A phenylalanine, with a proline beside it, sat in a loop near a helical turn of the target, a DUF1876 domain-containing protein from Gluconobacter. Together with neighbouring strands, this loop formed the site for a minibinder of 94 residues. All structures and binding effects described here were inferred by computation, and none was observed in an experiment.

Target sequence: MADEWKLKEDGNLDISSLTGFRTVVIQDGAVVLQVKAATAPEHFPAGDKLEQFSLSPQTAAELGRDLLDAAEILLQKPKGEMH

Starting binder: QRTLEEVLRERFGSSFWSEEEQRAFFRLFERAREYVRGEEAEGVNSPVPAGVENAEERVIYLFLHYIFWLILQTSDPEIKRRLRAVYDALQALL

A model of the two together, with the target as the first chain:
Amino acid sequence: MADEWKLKEDGNLDISSLTGFRTVVIQDGAVVLQVKAATAPEHFPAGDKLEQFSLSPQTAAELGRDLLDAAEILLQKPKGEMH
Amino acid sequence: QRTLEEVLRERFGSSFWSEEEQRAFFRLFERAREYVRGEEAEGVNSPVPAGVENAEERVIYLFLHYIFWLILQTSDPEIKRRLRAVYDALQALL
């Protein structure tokens, strides 16, 4: 089956660098997520892409939880400290 | 009071990277300083952790983000090793 992840022609992941983000709450019950990204080193850090997404409150909460869970895995302290 | 460019130039010589690679990398310091100054005016969150007030530290964090992005984009272990070394040198300044 086809790969769900975007790849460059050389087979490496096609990843943009997220260089900015913000949210705004729309009175009618939506969250808008704006992201800025650099698609290549020459565009870093100002970015050459701007994308905006409408999120339901539930979708926004789920995305936020997923991001927090992922961040917690990576931000764990070295072993041997506390407890 | 050494600049970030001077620190890296002292630690990494011509056998580590070409003059062209070094110039390309150091040109980013000017752009990073501009970006760090502008981000508060736009009300946009950036890869710099909240609460970092020192301008030079903010630039370092932005560069750590950049280097990590470059590491993710290559499978060449020699390139990864060199990028990791620069990452560690910048992180040690925090």
């Amino acid at each position: 089956m086809a790969d769900e992840w975007k790849l460059k022609e050389d087979g490496n992941l096609d990843i943009s660098s997220l260089t900015g983000f913000r949210t705004v709450v729309i009175q009618d019950g939506a969250v808008v997520l704006q992201v800025k990204a650099a698609t290549a080193p020459e565009h870093f850090p100002a970015g050459d892409k701007l994308e905006q997404f409408s999120l339901s409150p539930q979708t926004a909460a789920e995305l936020g939880r997923d991001l927090l869970d992922a961040a917690e895995i990576l931000l764990q302290k070295p072993k041997g400290e506390m407890h | 009071q050494r600049t970030l460019e001077e620190v890296l130039r002292e630690r990494f010589g011509s056998s580590f990277w070409s003059e062209e690679e070094q110039r390309a990398f150091f040109r980013l310091f000017e752009r990073a300083r501009e970006y760090v100054r502008g981000e508060e005016a736009e009300g946009v969150n950036s890869p710099v952790p909240a609460g970092v007030e020192n301008a030079e530290e903010r630039v370092i964090y932005l560069f750590l983000h950049y280097i990590f992005w470059l590491i993710l984009q290559t499978s060449d272990p020699e390139i990864k090793r060199r990028l990791r070394a620069v990452y560690d040198a910048l992180q040690a300044l925090l």

The binder's second and third helices met the target around that phenylalanine, Phe44, while a binder loop ran along the target strand bearing Phe21. Each variant was made from the running best and compared with it.

The first variant put tyrosine in place of the binder's Gln73 and proline in place of Ser75. The glutamine, in the third helix, had made a backbone hydrogen bond to the target's Asn12, which the serine only grazed. The model indicated impaired binding, and both mutations were dropped. Tyr73 bonded through its backbone to the target's Lys8 and leaned on Pro41, but across the interface the binder's Val44 left the target's Phe21. Neither mutation could be blamed alone.

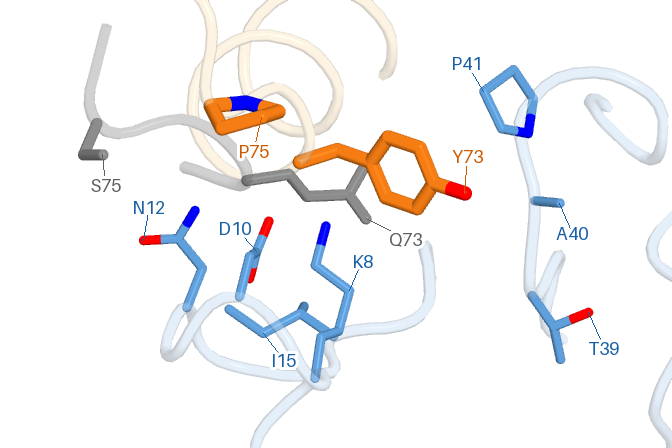
Tyrosine at binder position 73 and proline at 75 near target Lys8, Asn12 and Pro41, with old side chains gray, new ones orange and target residues blue. The close-ups each come from a single predicted structure, whose polar contacts are dashed; the description keeps to bonds found in a majority of the models.

Next came arginine in place of the binder's Ala32, a second-helix residue that brushed the target's Pro45. This was a heavy loser for predicted binding and was discarded. The complex could not be modelled reliably, perhaps because a long, charged side chain did not fit where a methyl group had been.

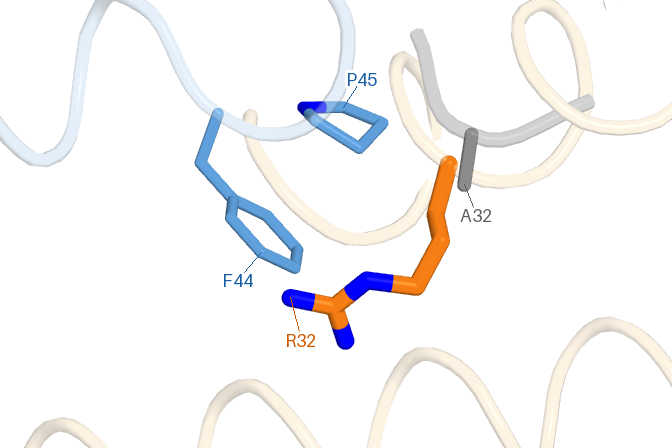
Arginine in place of binder Ala32, beside target Phe44 and Pro45.

Arginine was then tried in place of the binder's Glu42, a loop residue that formed a salt bridge with the target's Lys36. Versus the running best, the variant was predicted to bind about equally well, and it was not adopted. Arg42 found no lasting partner, so the salt bridge had apparently contributed little, as is common for ion pairs exposed to water.

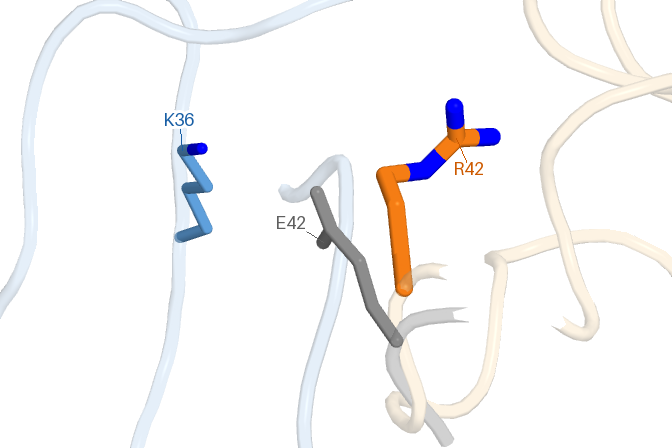
Arginine in place of binder Glu42, with target Lys36.

Phenylalanine in place of the binder's Tyr35 was paired with arginine in place of Asn45. The tyrosine, in the second helix, had rested on the target's Pro45 and Ala46 and hydrogen-bonded to the backbone of Thr19. The asparagine, in the loop, had lain against the target's Phe21 and shared a main-chain hydrogen bond with it. The variant was expected to gain affinity and became the running best. Phe35 kept the nonpolar contacts without the hydroxyl's bond, Arg45 kept both links to Phe21, and the binder's Ser75 gained a backbone bond to the target's Asn12. These contacts did not reveal which mutation helped.

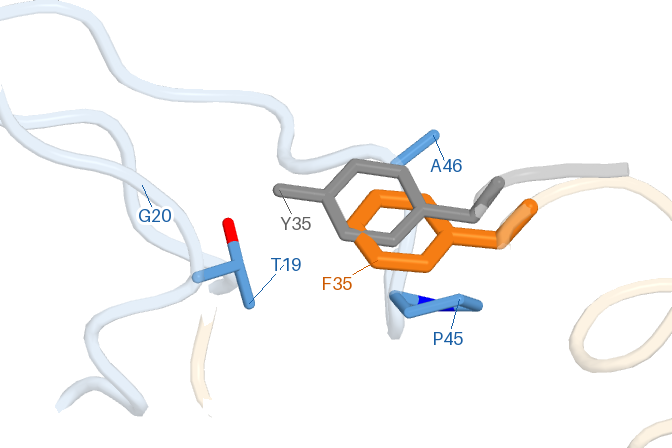
Phenylalanine in place of binder Tyr35, among target Thr19, Pro45 and Ala46.

Tyrosine in place of the binder's Phe35, over the target's Pro45 and Ala46, was combined with phenylalanine in place of Trp69. From the third helix, this tryptophan had hydrogen-bonded to the backbone of the target's Ile15 and covered Ile15 to Ser17, Ala38 to Pro41, and Phe44. Computed binding was far weaker, and the pair was set aside. Tyr35 held the same contacts, but Phe69 reached only Ile15 to Ser17, and the binder's His65 lost hold of the target's Ser17 and Phe44. The smaller ring, lacking the indole's hydrogen-bond donor, was a plausible cause, though it was not tested alone.

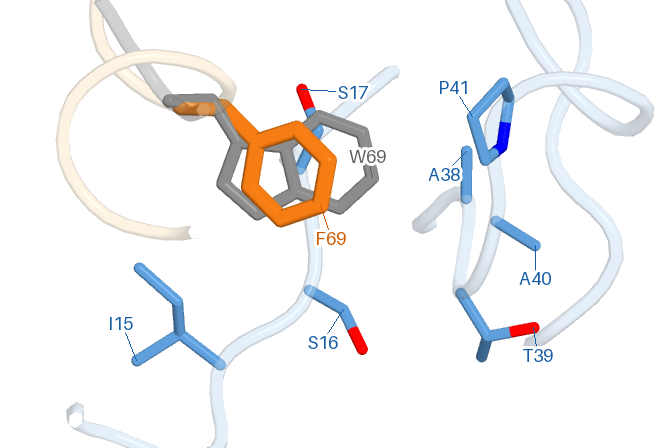
Phenylalanine in place of binder Trp69, with target Ile15 to Ser17 and Ala38 to Pro41.

Another variant had leucine in place of the binder's Pro47, which lay in the loop against the target's Thr19, and glutamine in place of Leu62, which met the target's Phe44 and Pro45 from the third helix. Together they severely compromised predicted affinity and were not kept. No dependable arrangement of the complex emerged. A looser loop or a polar amide against nonpolar rings could each have been responsible.

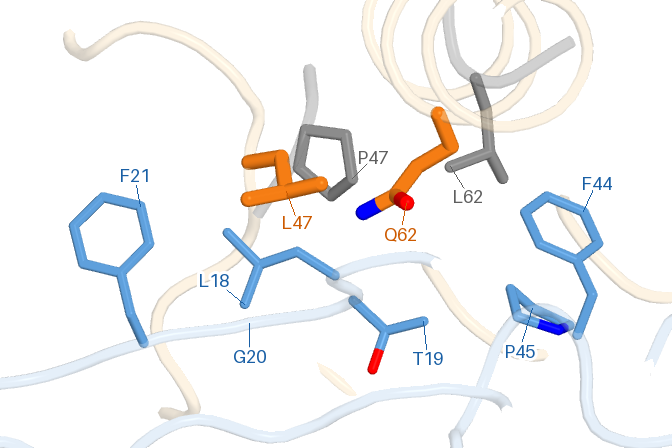
Leucine at binder position 47 and glutamine at 62, near target Thr19, Phe44 and Pro45.

Proline in place of the binder's Arg45, the main-chain partner of the target's Phe21, came with tyrosine in place of Phe35, the ring on the target's Pro45 and Ala46. The model reported greatly impaired binding, so the running best stood. The binder's placement became uncertain. Proline has no backbone NH and restricts the chain, which may have disturbed the pairing with the target strand, although the tyrosine's share was unknown.

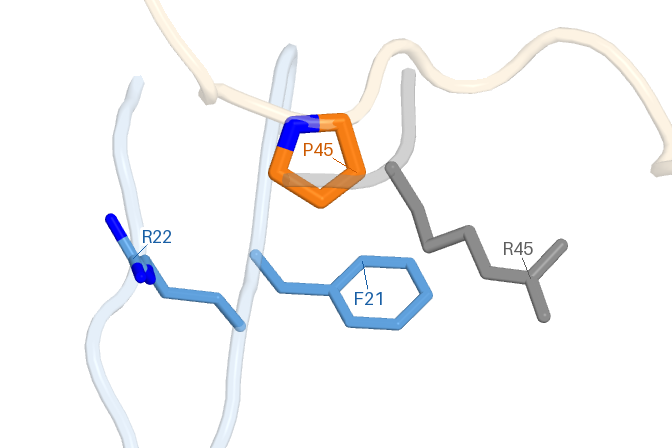
Proline in place of binder Arg45, beside target Phe21 and Arg22.

Glycine was put in place of the binder's Arg31, which reached from the second helix to hydrogen-bond with the backbone of the target's Pro41 and Phe44. The mutation counted as a loser for modelled binding and was dropped. Gly31 merely skimmed the target's Pro45, and the binder's Leu28 came away from Phe44. The arginine had probably secured this turn through its carbonyl oxygens, and glycine may also have weakened the helix.

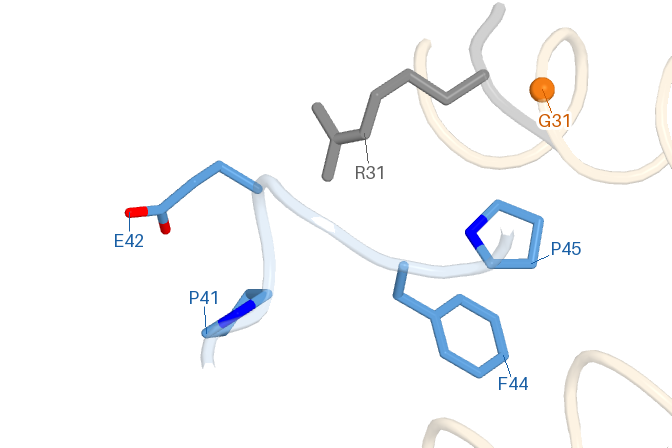
Glycine in place of binder Arg31, facing target Pro41, Glu42, Phe44 and Pro45.

Arginine in place of the binder's Glu42 returned, now with glutamate in place of Gln73. In the running best, Glu42 only glanced off the target's Arg22, and Gln73 lightly touched Lys8, Asn12, Leu13 and Ile15. The variant was predicted to bind much worse and was rejected. Glu73 formed a salt bridge with the target's Lys8, but the binder's Arg31, Leu62 and His65 each lost a contact at or near the target's Phe44. The arginine's earlier neutrality cast suspicion on the glutamate, though the background had since changed.

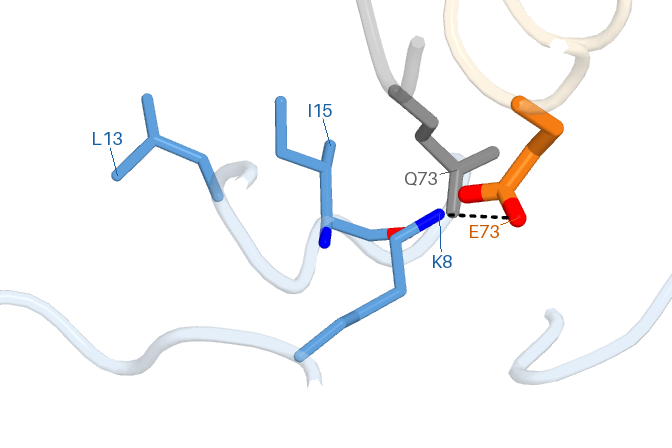
Glutamate in place of binder Gln73, near target Lys8, Leu13 and Ile15.

Glutamine was tried in place of the binder's His65, a third-helix residue that hydrogen-bonded to the target's Ser17 and the backbone of Leu18 while touching Phe44. The variant was expected to lose a great deal of affinity and was not retained. It yielded no trustworthy model of the complex, so contacts could not explain the loss.

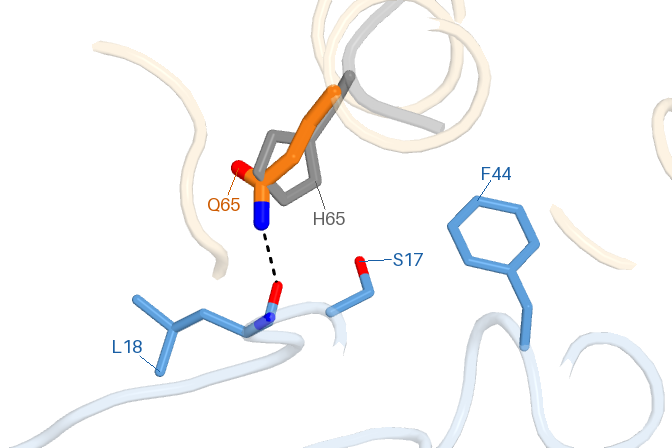
Glutamine in place of binder His65, with target Ser17, Leu18 and Phe44.

Tryptophan in place of the binder's Val44 was accompanied by alanine in place of Val86. The loop valine had touched the target's Gly20 and Arg22, whereas Val86, in the fourth helix, had no regular contact with the target. Computed binding was stronger, and this became the running best. Trp44 spread over the target's Gly20 to Arg22, Gln34 to Lys36, and Leu50, while Ala86 stayed out of the interface. The broad indole probably buried strand surface beyond valine's reach, although the two mutations were not separated.

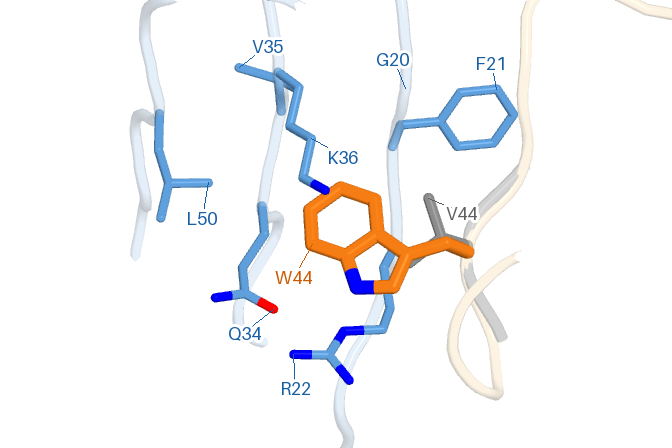
Tryptophan in place of binder Val44, against target Gly20 to Arg22, Gln34 to Lys36, and Leu50.

Leucine was then put in place of the binder's Phe35, which lay over the target's Pro45 and Ala46. It sharply compromised predicted affinity and was discarded. Leu35 touched the same residues, and the binder's Glu39 gained a salt bridge to the target's Lys36, but binder Arg31 lost its bond to target Pro41. Hydrophobicity alone seemed insufficient here, perhaps because a flat aromatic face suits a proline ring better.

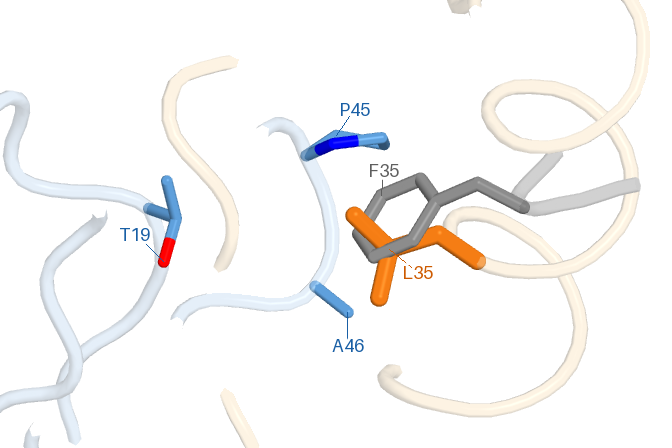
Leucine in place of binder Phe35, near target Thr19, Pro45 and Ala46.

Isoleucine in place of the binder's Arg45, next to the target's Phe21, was joined by phenylalanine in place of Gln73, which now hydrogen-bonded to the target's Lys8 and Asn12 and rested on Ile15. The model gave markedly impaired binding, and neither was kept. Ile45 preserved the links to Phe21. Phe73 kept the backbone bond to Asn12 but traded the others for nonpolar contact with Lys8 and Pro41, and the binder's Trp44 slipped off the target's Leu50. Either mutation might have caused the loss.

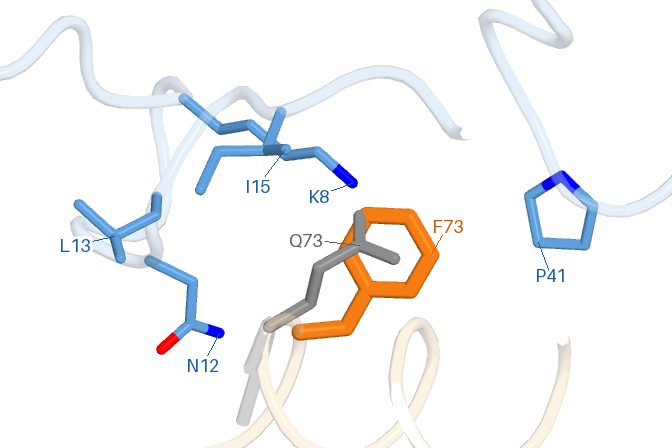
Phenylalanine in place of binder Gln73, among target Lys8, Asn12, Ile15 and Pro41.

Asparagine in place of the binder's Trp69 came with methionine in place of Arg84. The tryptophan had bonded to the backbone of the target's Ile15 and stretched from Ser16 across to Phe44, while the fourth-helix arginine only brushed the target's Met82 and His83. The pair was a heavy loser for modelled binding and was dropped. Asn69 hydrogen-bonded to the backbone of Ile15 and Ser16 but abandoned Ala38 to Pro41 and Phe44, and Met84 made no steady contact. As with phenylalanine at 69, the likeliest cost was the surface left uncovered.

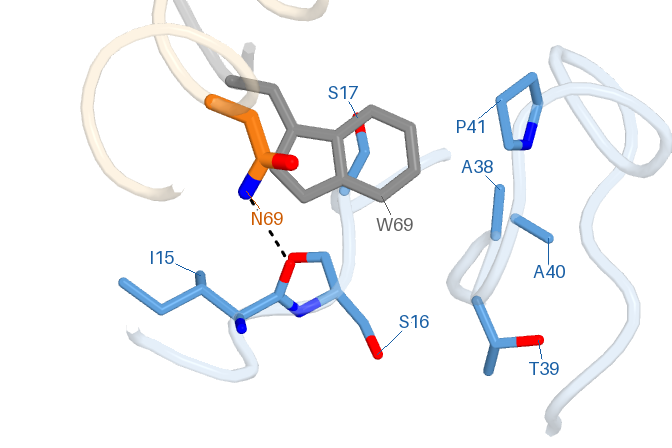
Asparagine in place of binder Trp69, with target Ile15 to Ser17 and Ala38 to Pro41.

Two reversions followed: tyrosine in place of the binder's Phe35, on the target's Pro45 and Ala46, and valine in place of Trp44, which spanned the target strands from Gly20 to Leu50. Versus the running best, the variant was predicted to bind worse, so both were dropped. Tyr35 recovered its bond to the backbone of the target's Thr19, but Val44 touched only Arg22. This fitted the value inferred for the large indole without isolating it.

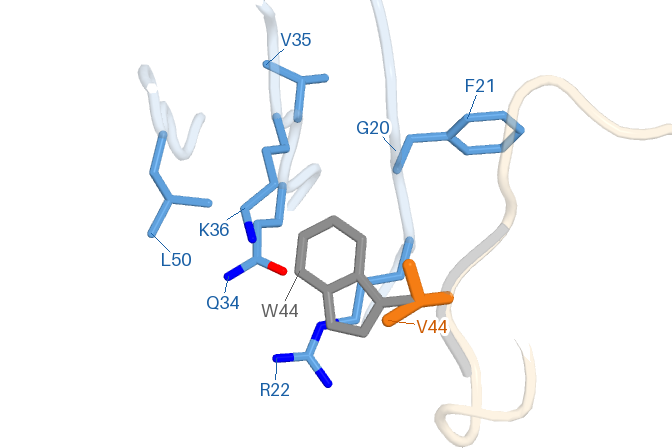
Valine in place of binder Trp44, with target Gly20 to Arg22, Gln34 to Lys36, and Leu50.

Proline in place of the binder's Arg45, which lay against and hydrogen-bonded to the target's Phe21, was now tested alone. The variant was expected to lose much affinity and was rejected. The proline still touched Phe21, but the main-chain bond vanished and the binder's Trp44 left the target's Leu50. Asparagine, arginine and isoleucine had all supported that bond, which suggested that proline's backbone was the obstacle.

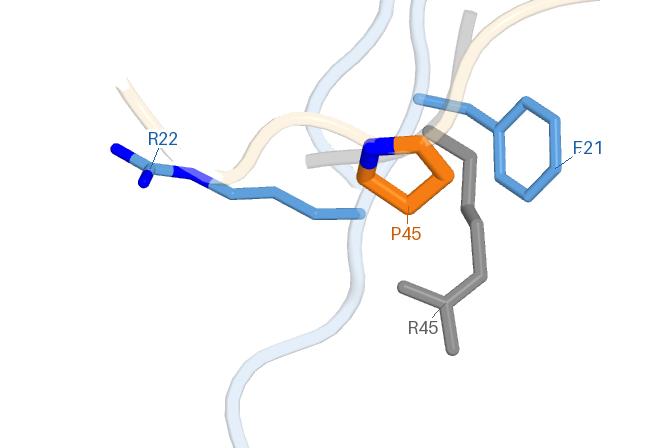
Proline in place of binder Arg45, next to target Phe21 and Arg22.

Glutamine in place of the binder's His65 was tried again, with the histidine still bonded to the target's Ser17 and Leu18 and touching Phe44. This time computed binding was stronger, and the variant became the running best. Gln65 reproduced all of those interactions, so the contacts did not explain the gain. The binder differed from the earlier attempt only by Trp44 and Ala86. Possibly a better-anchored loop let the flexible amide settle in, but the opposite outcomes warranted caution.

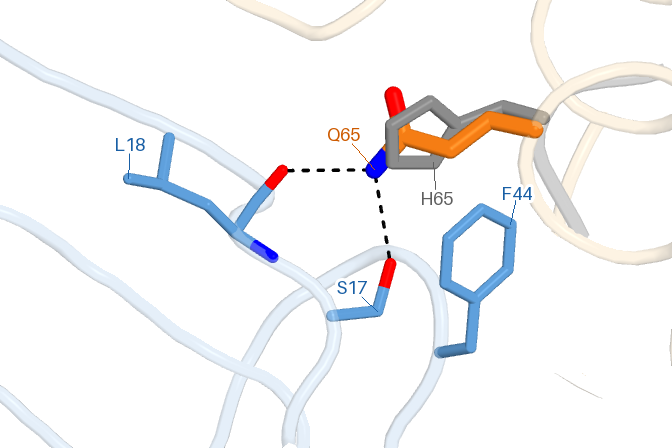
Glutamine in place of binder His65, facing target Ser17, Leu18 and Phe44.

Glutamate was put in place of the binder's Pro47, which rested on the target's Thr19. It severely compromised predicted affinity and was not kept. Glu47 made no persistent contact, although the binder's Glu42 gained a backbone bond to the target's Arg22. Proline had probably both fitted the threonine and stiffened the loop, in keeping with the earlier variant carrying leucine here.

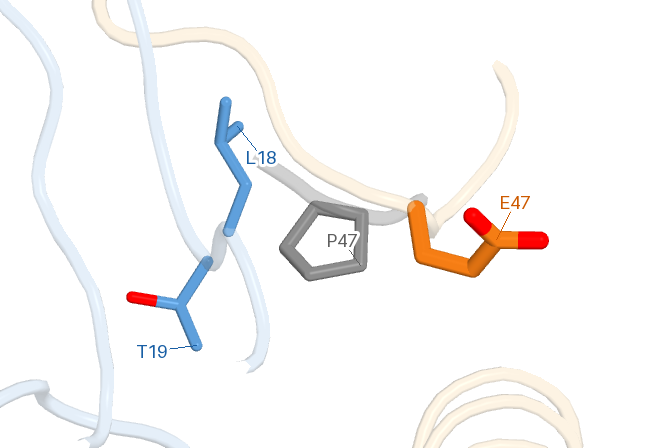
Glutamate in place of binder Pro47, near target Leu18 and Thr19.

Isoleucine in place of the binder's Phe35, over the target's Pro45 and Ala46, was paired with lysine in place of Tyr66, a third-helix ring against the target's Pro41 and Phe44. The model indicated greatly impaired binding, and the running best stood. Both new residues kept their predecessors' partners, and Lys66 added a bond to the backbone of Pro41. However, the binder's Leu28 left the target's Phe44, and binder Arg31 lost target Pro41 and Glu42. The shift at Arg31 echoed that with leucine at 35, though removing either ring could have mattered.

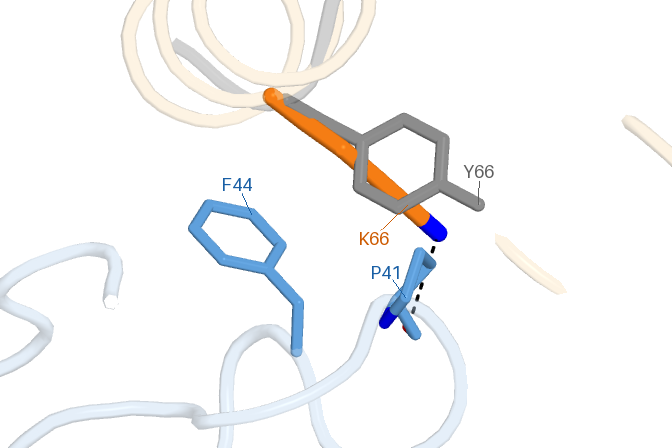
Lysine in place of binder Tyr66, beside target Pro41 and Phe44.

The best design overall carried Phe35, Trp44, Arg45, Gln65 and Ala86. It was predicted to bind far better than the starting binder, with a confidently modelled interface.

Final binder: QRTLEEVLRERFGSSFWSEEEQRAFFRLFERAREFVRGEEAEGWRSPVPAGVENAEERVIYLFLQYIFWLILQTSDPEIKRRLRAAYDALQALL

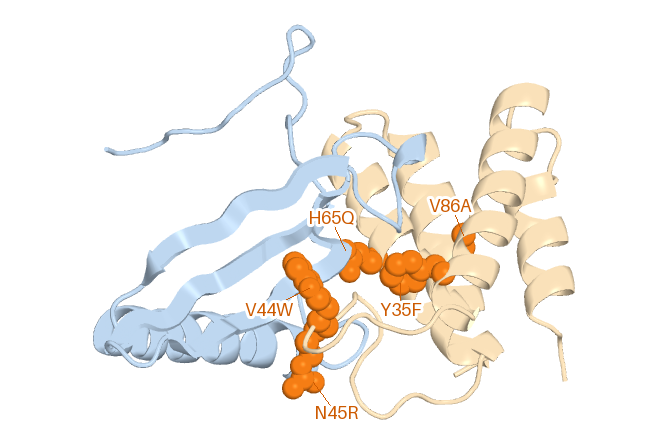
The whole final complex, with the target pale blue, the binder pale orange and side chains that differ from the start shown as orange spheres.

The predictions favored a binder that enclosed the target's Pro41, Phe44 and Pro45 with nonpolar side chains: Leu28, Leu62, Tyr66 and an aromatic ring at 35, phenylalanine in the best design. The binder's Arg31 supplied hydrogen bonds to the backbone of that turn, and Trp69 bridged from it to the target's Ile15. Position 65 suited a polar residue able to bond with the target's Ser17 and Leu18, with glutamine preferred only once Trp44 and Ala86 were present. Along the target strands, the models favored a large aromatic at binder position 44, a backbone at 45 free to pair with the target's Phe21, and proline at 47.

They disfavored arginine at binder position 32, glycine at 31, proline at 45, and variants with an aliphatic residue at 35 or a smaller one at 69. No variant that replaced Gln73 improved, though each carried a second mutation. New salt bridges and hydrogen bonds at the rim did not rescue predicted binding when contacts around the target's Phe44 were lost.